Antibody substitutions against a bacterial DUF11 domain-containing protein

The antibody covers a patch of a bacterial DUF11 domain-containing protein where strands meet several loops and a short helical turn, mixing charged, hydroxyl-bearing and hydrophobic side chains.

Target: MASGKLGTADLVATTLTTIYTVPALKVASYSISVCNRTNASIALRLAESVDATPGLSEYIEYDMSIPANGVLERTGRVLDAGKLIVAYASATGISININGYEE

Starting antibody: VH: QVQLVQSGAEVKKPGSSVKVSCKASGGTFNDFYISWVRQAPGQGLEWMGGIEAKFGTANYAQKFQGRVTITADESSAYMELSSLRSEDTAVYYCATNDPEKSRHTMFYWGQGTLVTVSS VL: DIQMTQSPSTLSASVGDRVTITCRASQNLLGALAWYQQKPGKAPNLLIYKASRLHTGVPSRFSGSGSGTEFTLTISSLQPDDLATYYCQQLLSGFTFGQGTKVEVK

This is the structural model for those sequences.
């Protein structure tokens, strides 16, 4: 059973990245924290998906503009076993952290 | 209905370049990821690279890095292969995803473009 | 690159037979696996995406299963129209294909 930090990434520009996969037989309750470390706005995509290749209906953020030195927080998220949190950024400089509980 | 129409067959000499076009109709072009796949005679399928139409960002298979350039405009994608060799003789396909279902899986395929490199 | 190994390379079967084709990846694909059918002289056609989801219009005798590093395409009752070469493809990174499985009729 993991609690606390469930996943972390420094996104590579234009690269679809799986941040976290919910373990078998678990349900995860979590928050997603995003930080833009740069002086330019960056477009962000976040998906809660069944695999590493999200379809449009699986996105919870799609090319959302994260302002220079800006942040985004998504709380109260719940995912079932085998589901993924997948992210994409238009440029380098985005930190993502997933915090929560698996039960 | 998404349709992909490719440019016609080409005959090229070794050392030259070829540029194959792929015109998309139907769907929302900016949501597409357009891939290029080739198939040498009697051989399997080989992914060469692809491009995200919205940002014009291309990704390449390691084997082709440095020889292939993939670009797009508002309704078409283009693949240019340089320094052609006889082993580049193949059918070249473009293919797109269905954005609603998958980011990269190749749902819709062009008819193919035969490129012959004669020595 | 993620290596994709498909087996068998060639398969002979009779109409009505259950056909199974296996694809193995060198690392966990996180569900990003597709199956294609290709008939001679034609472009490939998508059969299965996301390892197990049937593409629109594909006959229900086709099914996909597996996870992680091992995946299977099954044809429950082979038909004459199913004589083709089948390819798996990983869509995680580098998007490599398996080498193909040619299905022939006895």
């Amino acid at each position: 059973m993991a609690s606390g930090k469930l996943g972390t990434a420094d996104l590579v520009a234009t690269t679809l990245t799986t941040i976290y996969t919910v373990p078998a037989l678990k349900v995860a309750s979590y928050s997603i924290s995003v930080c833009n470390r740069t002086n330019a706005s960056i477009a962000l995509r976040l998906a809660e998906s069944v695999d590493a290749t999200p379809g449009l209906s699986e996105y919870i953020e799609y090319d959302m503009s994260i302002p220079a030195n800006g942040v985004l927080e998504r709380t109260g998220r719940v995912l079932d076993a085998g589901k993924l949190i997948v992210a994409y950024a238009s440029a380098t400089g985005i930190s993502i952290n997933i915090n929560g509980y698996e039960e | 209905q998404v349709q992909l129409v490719q440019s016609g067959a080409e005959v090229k000499k070794p050392g030259s370049s070829v540029k194959v076009s792929c015109k998309a109709s139907g769907g929302t072009f900016n949501d597409f990821y357009i891939s290029w796949v080739r198939q040498a005679p009697g051989q399997g399928l080989e992914w060469m690279g692809g491009i995200e139409a919205k940002f014009g960002t291309a990704n390449y298979a390691q084997k082709f890095q440095g020889r292939v350039t993939i670009t797009a405009d508002e309704s078409s994608a283009y693949m240019e292969l340089s320094s052609l060799r006889s082993e580049d003789t193949a059918v070249y396909y473009c293919a797109t995803n269905d954005p609603e279902k998958s980011r990269h899986t190749m749902f819709y395929w062009g008819q193919g473009t035969l490129v012959t490199v004669s020595s | 690159d993620i290596q994709m190994t498909q087996s068998p390379s060639t398969l002979s079967a009779s109409v009505g037979d259950r056909v199974t084709i296996t694809c193995r990846a060198s690392q966990n694909l996180l569900g990003a696996l597709a199956w294609y059918q290709q008939k001679p002289g034609k472009a490939p056609n998508l059969l299965i995406y996301k390892a197990s989801r049937l593409h629109t219009g594909v006959p229900s005798r086709f099914s996909g299963s597996g996870s992680g590093t091992e995946f299977t395409l099954t044809i429950s009752s082979l038909q004459p129209d199913d004589l083709a070469t089948y390819y798996c493809q990983q869509l995680l990174s580098g998007f490599t294909f398996g080498q193909g499985t040619k299905v022939e009729v006895k």

Every structure and binding outcome here is computed rather than measured. Numbering is sequential along each chain. Antibody residues are marked VH or VL, and the rest are the target's. Each mutant is built on, and compared with, the best design so far, called the baseline.

1. We change VH phenylalanine 55 to tryptophan, VH glutamate 100 to glycine and VL leucine 30 to asparagine. VH Phe55 rests against Asp63, Tyr88 and Ser90, VH Glu100 grazes Leu56, and VL Leu30 covers Thr18 and Leu84. What we see is much looser predicted binding. No reliable complex emerges. Asparagine may suit a hydrophobic contact poorly, and glycine may loosen CDR-H3.

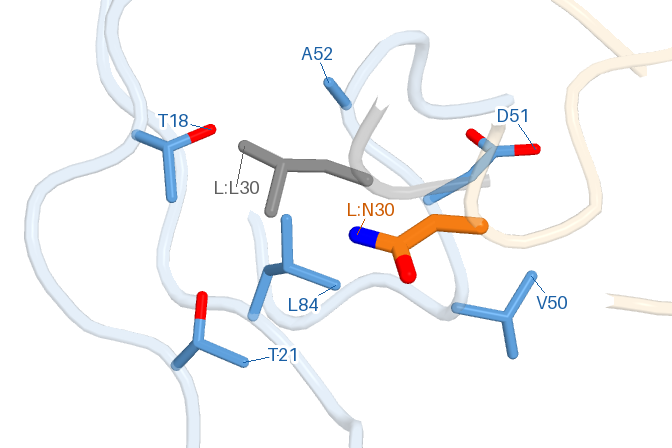
VL leucine 30 to asparagine near Thr18, Ala52 and Leu84, with the old side chain gray, the new one orange and target residues blue. Only one of the repeated predictions is pictured each time, with dashes for its possible hydrogen bonds; the text goes by what most predictions agree on, which may be fewer bonds.

2. Within VL, we change leucine 30 to isoleucine, glycine 31 to alanine and arginine 53 to lysine. The leucine contacts Thr18 and Leu84, while the others brush Asp51 and Val50, respectively. This set is predicted to underperform the baseline badly. Its placement is uncertain, leaving no contacts to explain why such conservative substitutions cost so much.

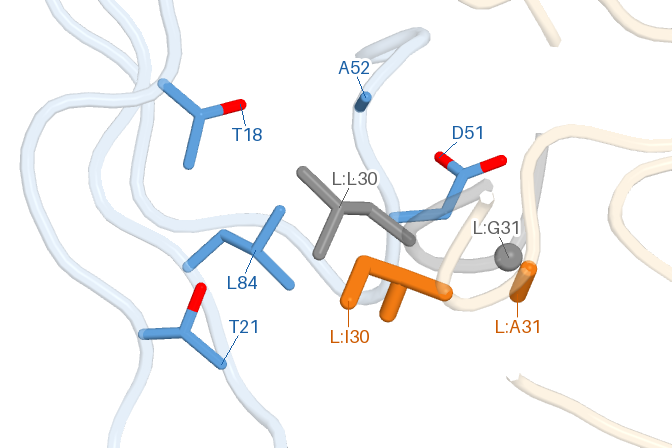
VL leucine 30 to isoleucine and glycine 31 to alanine, overlaid on the baseline pose near Thr18, Asp51 and Leu84.

3. We change VH proline 99 to aspartate, VH arginine 103 to leucine and VL alanine 32 to isoleucine. VH Pro99 makes a backbone hydrogen bond with Leu56, VH Arg103 lies against Leu16 and Thr53, and VL Ala32 skims Asp51 to Thr53. Predicted affinity is far lower, with no dependable pose. Removing proline may relax CDR-H3, or isoleucine may crowd the target's loop.

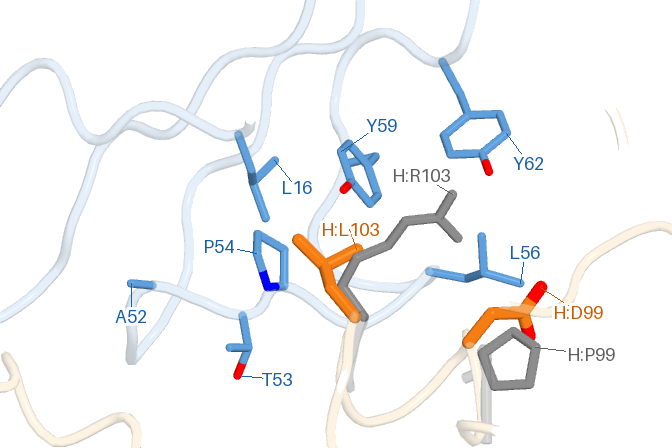
VH arginine 103 to leucine and proline 99 to aspartate, overlaid on the baseline pose near Leu16, Thr53 and Leu56.

4. In VH, we change phenylalanine 55 to tryptophan and asparagine 97 to aspartate. The phenylalanine meets Asp63, Tyr88 and Ser90, and the asparagine has no lasting contact. Predicted affinity improves, and this becomes the baseline. VH Trp55 additionally reaches Thr14, Ala43, Arg45 and Ala89. VH Asn59 and VL Lys50 gain hydrogen bonds to the target's backbone, although CDR-H3 loses some packing. The broader ring probably covers this surface better, but mutant 1 shows that it cannot guarantee a gain.

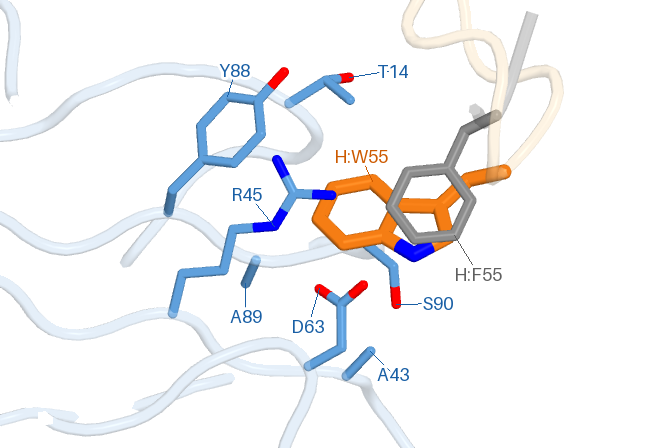
VH phenylalanine 55 to tryptophan among Ala43, Arg45, Asp63, Tyr88 and Ser90.

5. We change VH alanine 58 to leucine, VH asparagine 59 to glycine and VL glycine 31 to lysine. VH Asn59 hydrogen-bonds to the Thr14 backbone, VH Ala58 grazes Thr14, and VL Gly31 grazes Asp51. The antibody is predicted to hold the target far less firmly, and no clear pose forms. Losing the asparagine's hydrogen bond may contribute, as may the added bulk elsewhere.

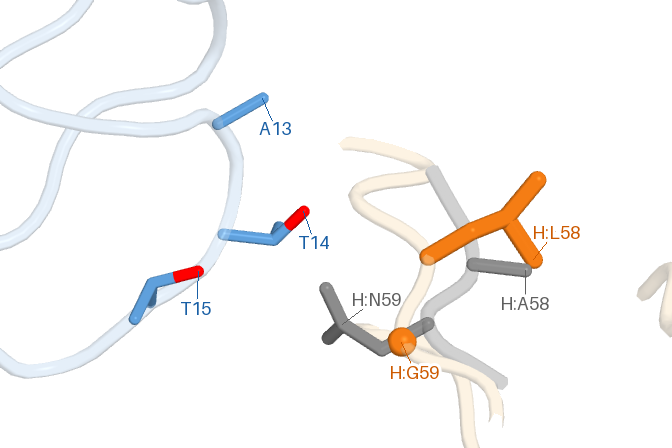
VH asparagine 59 to glycine and alanine 58 to leucine, overlaid on the baseline pose beside Thr14.

6. We change VH isoleucine 34 to valine, VH lysine 54 to alanine and VL histidine 55 to glutamine. Only the lysine has a steady contact, a salt bridge with Asp63. The predicted effect is an improvement, so we keep all three. The bridge disappears, while VH Trp55 now hydrogen-bonds to Asp63 and VH Thr57 to Thr14, and both stop packing against Thr14. Removing lysine may free Asp63 for the tryptophan, though its share of the gain is unknown.

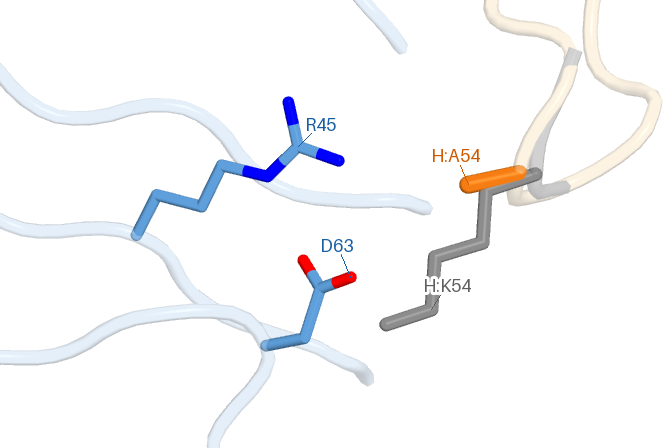
VH lysine 54 to alanine near Arg45 and Asp63.

7. We change VH glutamate 100 to aspartate and VL leucine 29 to tryptophan. VH Glu100 now lies against Leu56 and shares a backbone hydrogen bond with it, while VL Leu29 brushes Ala52. We see far looser predicted binding, without a trustworthy pose. The shorter acid may pack less well, or tryptophan may distort CDR-L1.

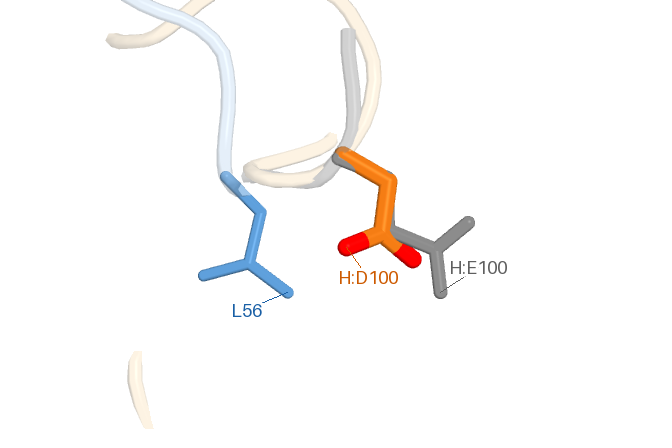
VH glutamate 100 to aspartate, overlaid on the baseline pose beside Leu56.

8. We change VH aspartate 31 to glutamine and VL leucine 30 to isoleucine. The aspartate has no regular partner, and the leucine covers Thr18 and Leu84. The pair falls far short of the baseline in prediction. Yet VL Ile30 retains those contacts and the backbone hydrogen bond with Ala52, even adding packing there. The contacts do not explain the loss.

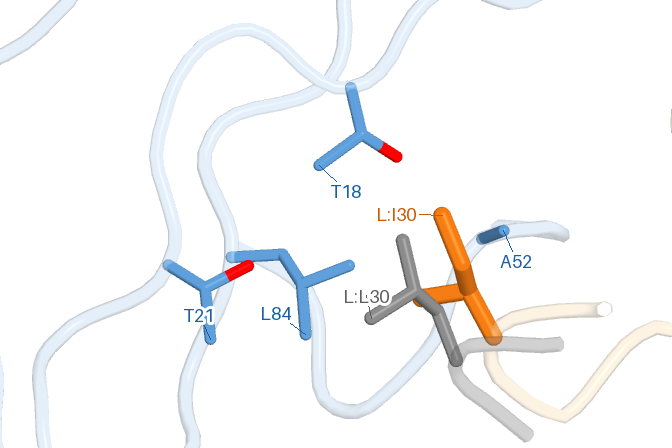
VL leucine 30 to isoleucine beside Thr18, Ala52 and Leu84.

9. In VH, we change phenylalanine 29 to isoleucine and arginine 103 to alanine. The phenylalanine makes no steady contact. The arginine hydrogen-bonds to Tyr62 and, through its backbone, to Pro54, and sits near the positive Arg45. Predicted affinity is higher, giving a new baseline. VH Ala103 loses the Tyr62 bond but keeps the Pro54 bond, and VH Ser102 gains one to the Thr53 backbone. Relief of charge repulsion is plausible, although VH Ile29 may contribute, and the uncharged leucine did not rescue mutant 3.

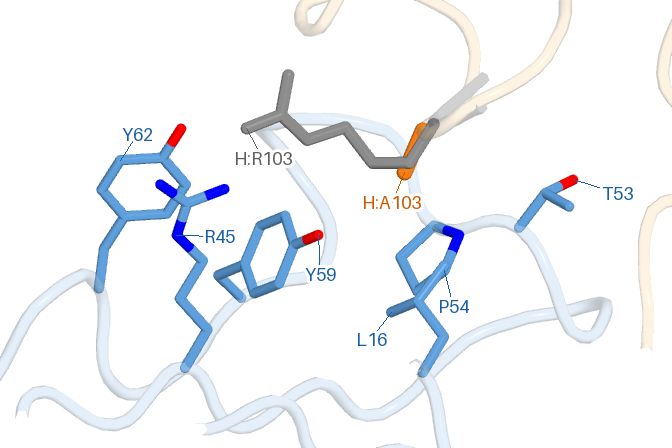
VH arginine 103 to alanine near Arg45, Pro54 and Tyr62.

10. We change VH phenylalanine 32 to tyrosine and VL leucine 92 to alanine. The phenylalanine has no stable contact, and the leucine lightly touches Leu16 and Ala52. Predicted affinity declines sharply. Neither new residue engages the target, VH Trp55 loses its bond to Asp63, and VH Glu100 stops packing against Leu56. The effect seems indirect, perhaps through loop support.

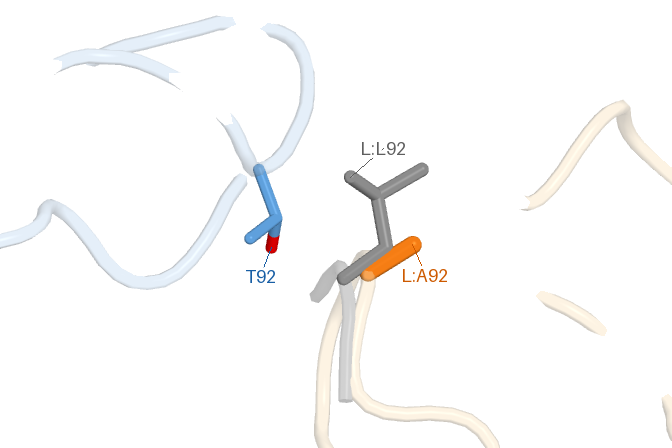
VL leucine 92 to alanine near Thr92, with the earlier antibody overlaid on the new pose.

11. We change VH alanine 53 to glycine and VL phenylalanine 95 to proline. Neither original residue contacts the target consistently. The modelled antibody holds on much less firmly. It shifts, losing both hydrogen bonds to Thr14 and the one from VH Glu100 to Leu56. Glycine and proline both alter backbone preferences, so either could reshape a binding loop.

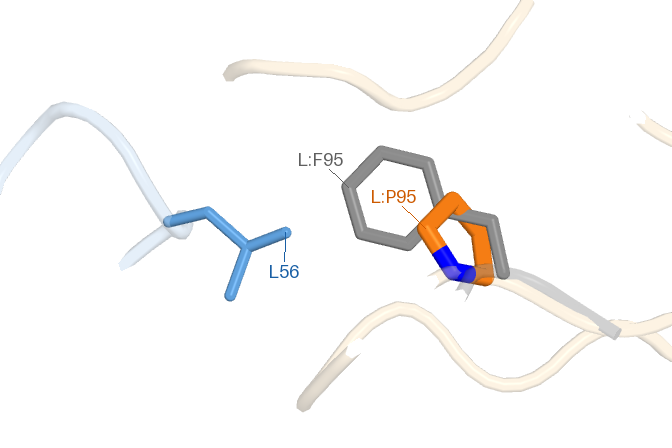
VL phenylalanine 95 to proline and Leu56, with the earlier antibody overlaid on the new pose.

12. We change VH threonine 28 to serine, VL leucine 92 to alanine and VL glycine 94 to glutamate. Only the leucine touches the target, faintly, at Leu16 and Ala52. The predicted effect is a large reduction in binding, with no settled pose. Sharing VL Ala92 with mutant 10 casts suspicion on it without isolating it.

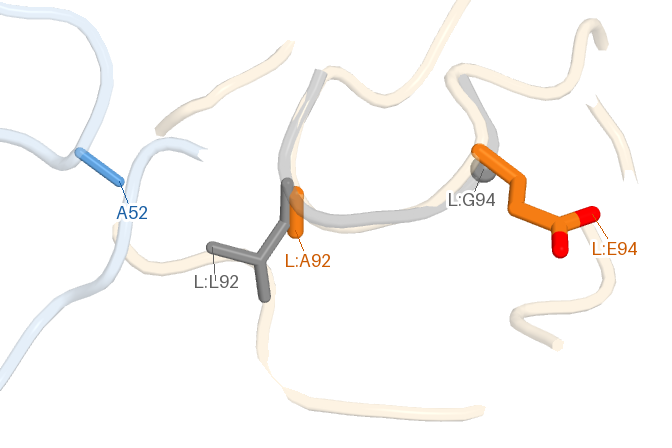
VL leucine 92 to alanine and glycine 94 to glutamate, overlaid on the baseline pose with Ala52.

13. We change VH histidine 104 to valine and VL leucine 29 to tyrosine. The histidine sits against Leu16 and Tyr88, hydrogen-bonding to the latter, and the leucine grazes Ala52. We see much looser predicted binding and no convincing complex. Valine cannot make that hydrogen bond, and an aromatic at VL 29 may again be too bulky.

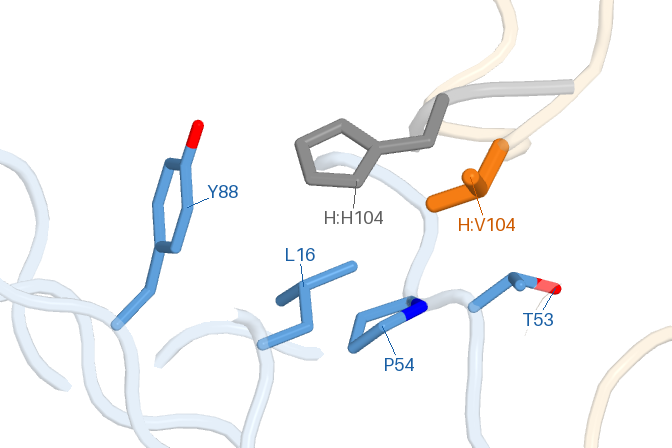
VH histidine 104 to valine, overlaid on the baseline pose near Leu16 and Tyr88.

14. We change VH proline 99 to aspartate, VH alanine 103 to asparagine and VL leucine 92 to lysine. The first two make backbone hydrogen bonds with Leu56 and Pro54, respectively, and the leucine brushes Leu16 and Ala52. This set is predicted to trail the baseline by a wide margin. The antibody docks differently, with VH Asn103 bonding to Asp51, Thr53 and Glu58 and VH Asp99 losing Leu56. The new bonds apparently cannot compensate for the original fit.

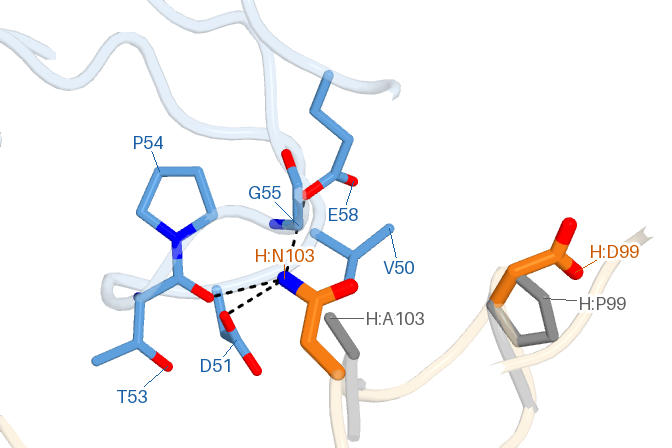
VH alanine 103 to asparagine and proline 99 to aspartate near Val50, Asp51 and Glu58, with the earlier antibody overlaid on the new pose.

15. We change VH lysine 101 to glutamine and VL leucine 30 to isoleucine. The lysine skims Thr53 and Gly55, and the leucine covers Thr18 and Leu84. Predicted affinity is far lower, and the pose is unresolved. Every mutant with VL Ile30 fares badly, suggesting that leucine's shape matters, though other substitutions always accompany it.

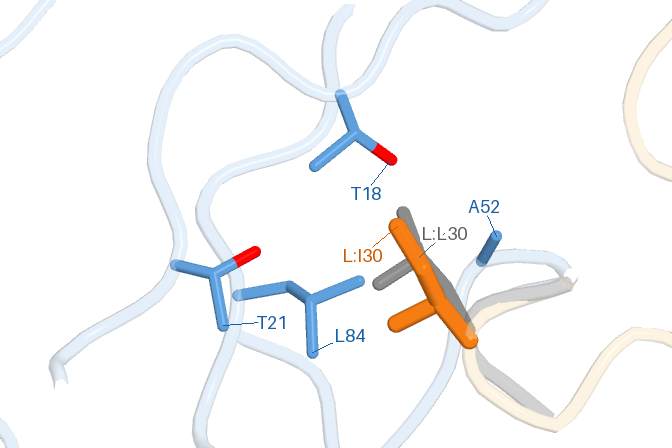
VL leucine 30 to isoleucine, overlaid on the baseline pose near Thr18 and Leu84.

The best design is mutant 9, which also carries the substitutions of mutants 4 and 6. It has a confidently modelled interface and far better predicted binding than the starting antibody.

Final antibody: VH: QVQLVQSGAEVKKPGSSVKVSCKASGGTINDFYVSWVRQAPGQGLEWMGGIEAAWGTANYAQKFQGRVTITADESSAYMELSSLRSEDTAVYYCATDDPEKSAHTMFYWGQGTLVTVSS VL: DIQMTQSPSTLSASVGDRVTITCRASQNLLGALAWYQQKPGKAPNLLIYKASRLQTGVPSRFSGSGSGTEFTLTISSLQPDDLATYYCQQLLSGFTFGQGTKVEVK

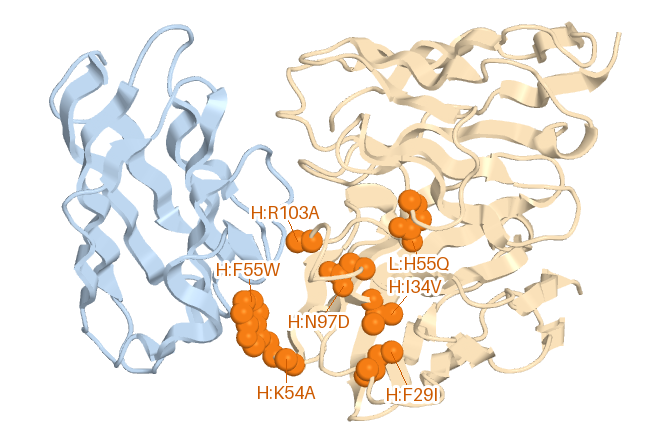
The final complex, with the target pale blue, the antibody pale orange and side chains differing from the start as orange spheres.

The predictions favor a broad aromatic at VH 55, covering the surface around Tyr88 and donating a hydrogen bond to Asp63, with a small neighbor at VH 54. Around it, VH Glu52 pairs with Arg45, VH His104 packs and hydrogen-bonds with Tyr88, and the small polar VH Thr57 and VH Asn59 bond to Thr14.

Along Thr53 to Leu56, the favored arrangement relies largely on backbone hydrogen bonds, made by VH Pro99, VH Glu100, VH Ser102 and a small, neutral VH Ala103. VL 30 supplies a leucine for Thr18 and Leu84, and VL 50 a positive charge for Asp51 and Glu58.

The predictions argue against positive charge near Arg45, aromatics at VL 29, replacing VL Leu92, and adding or removing glycine or proline in the binding loops. Because substitutions always come in groups, each of these preferences remains an inference.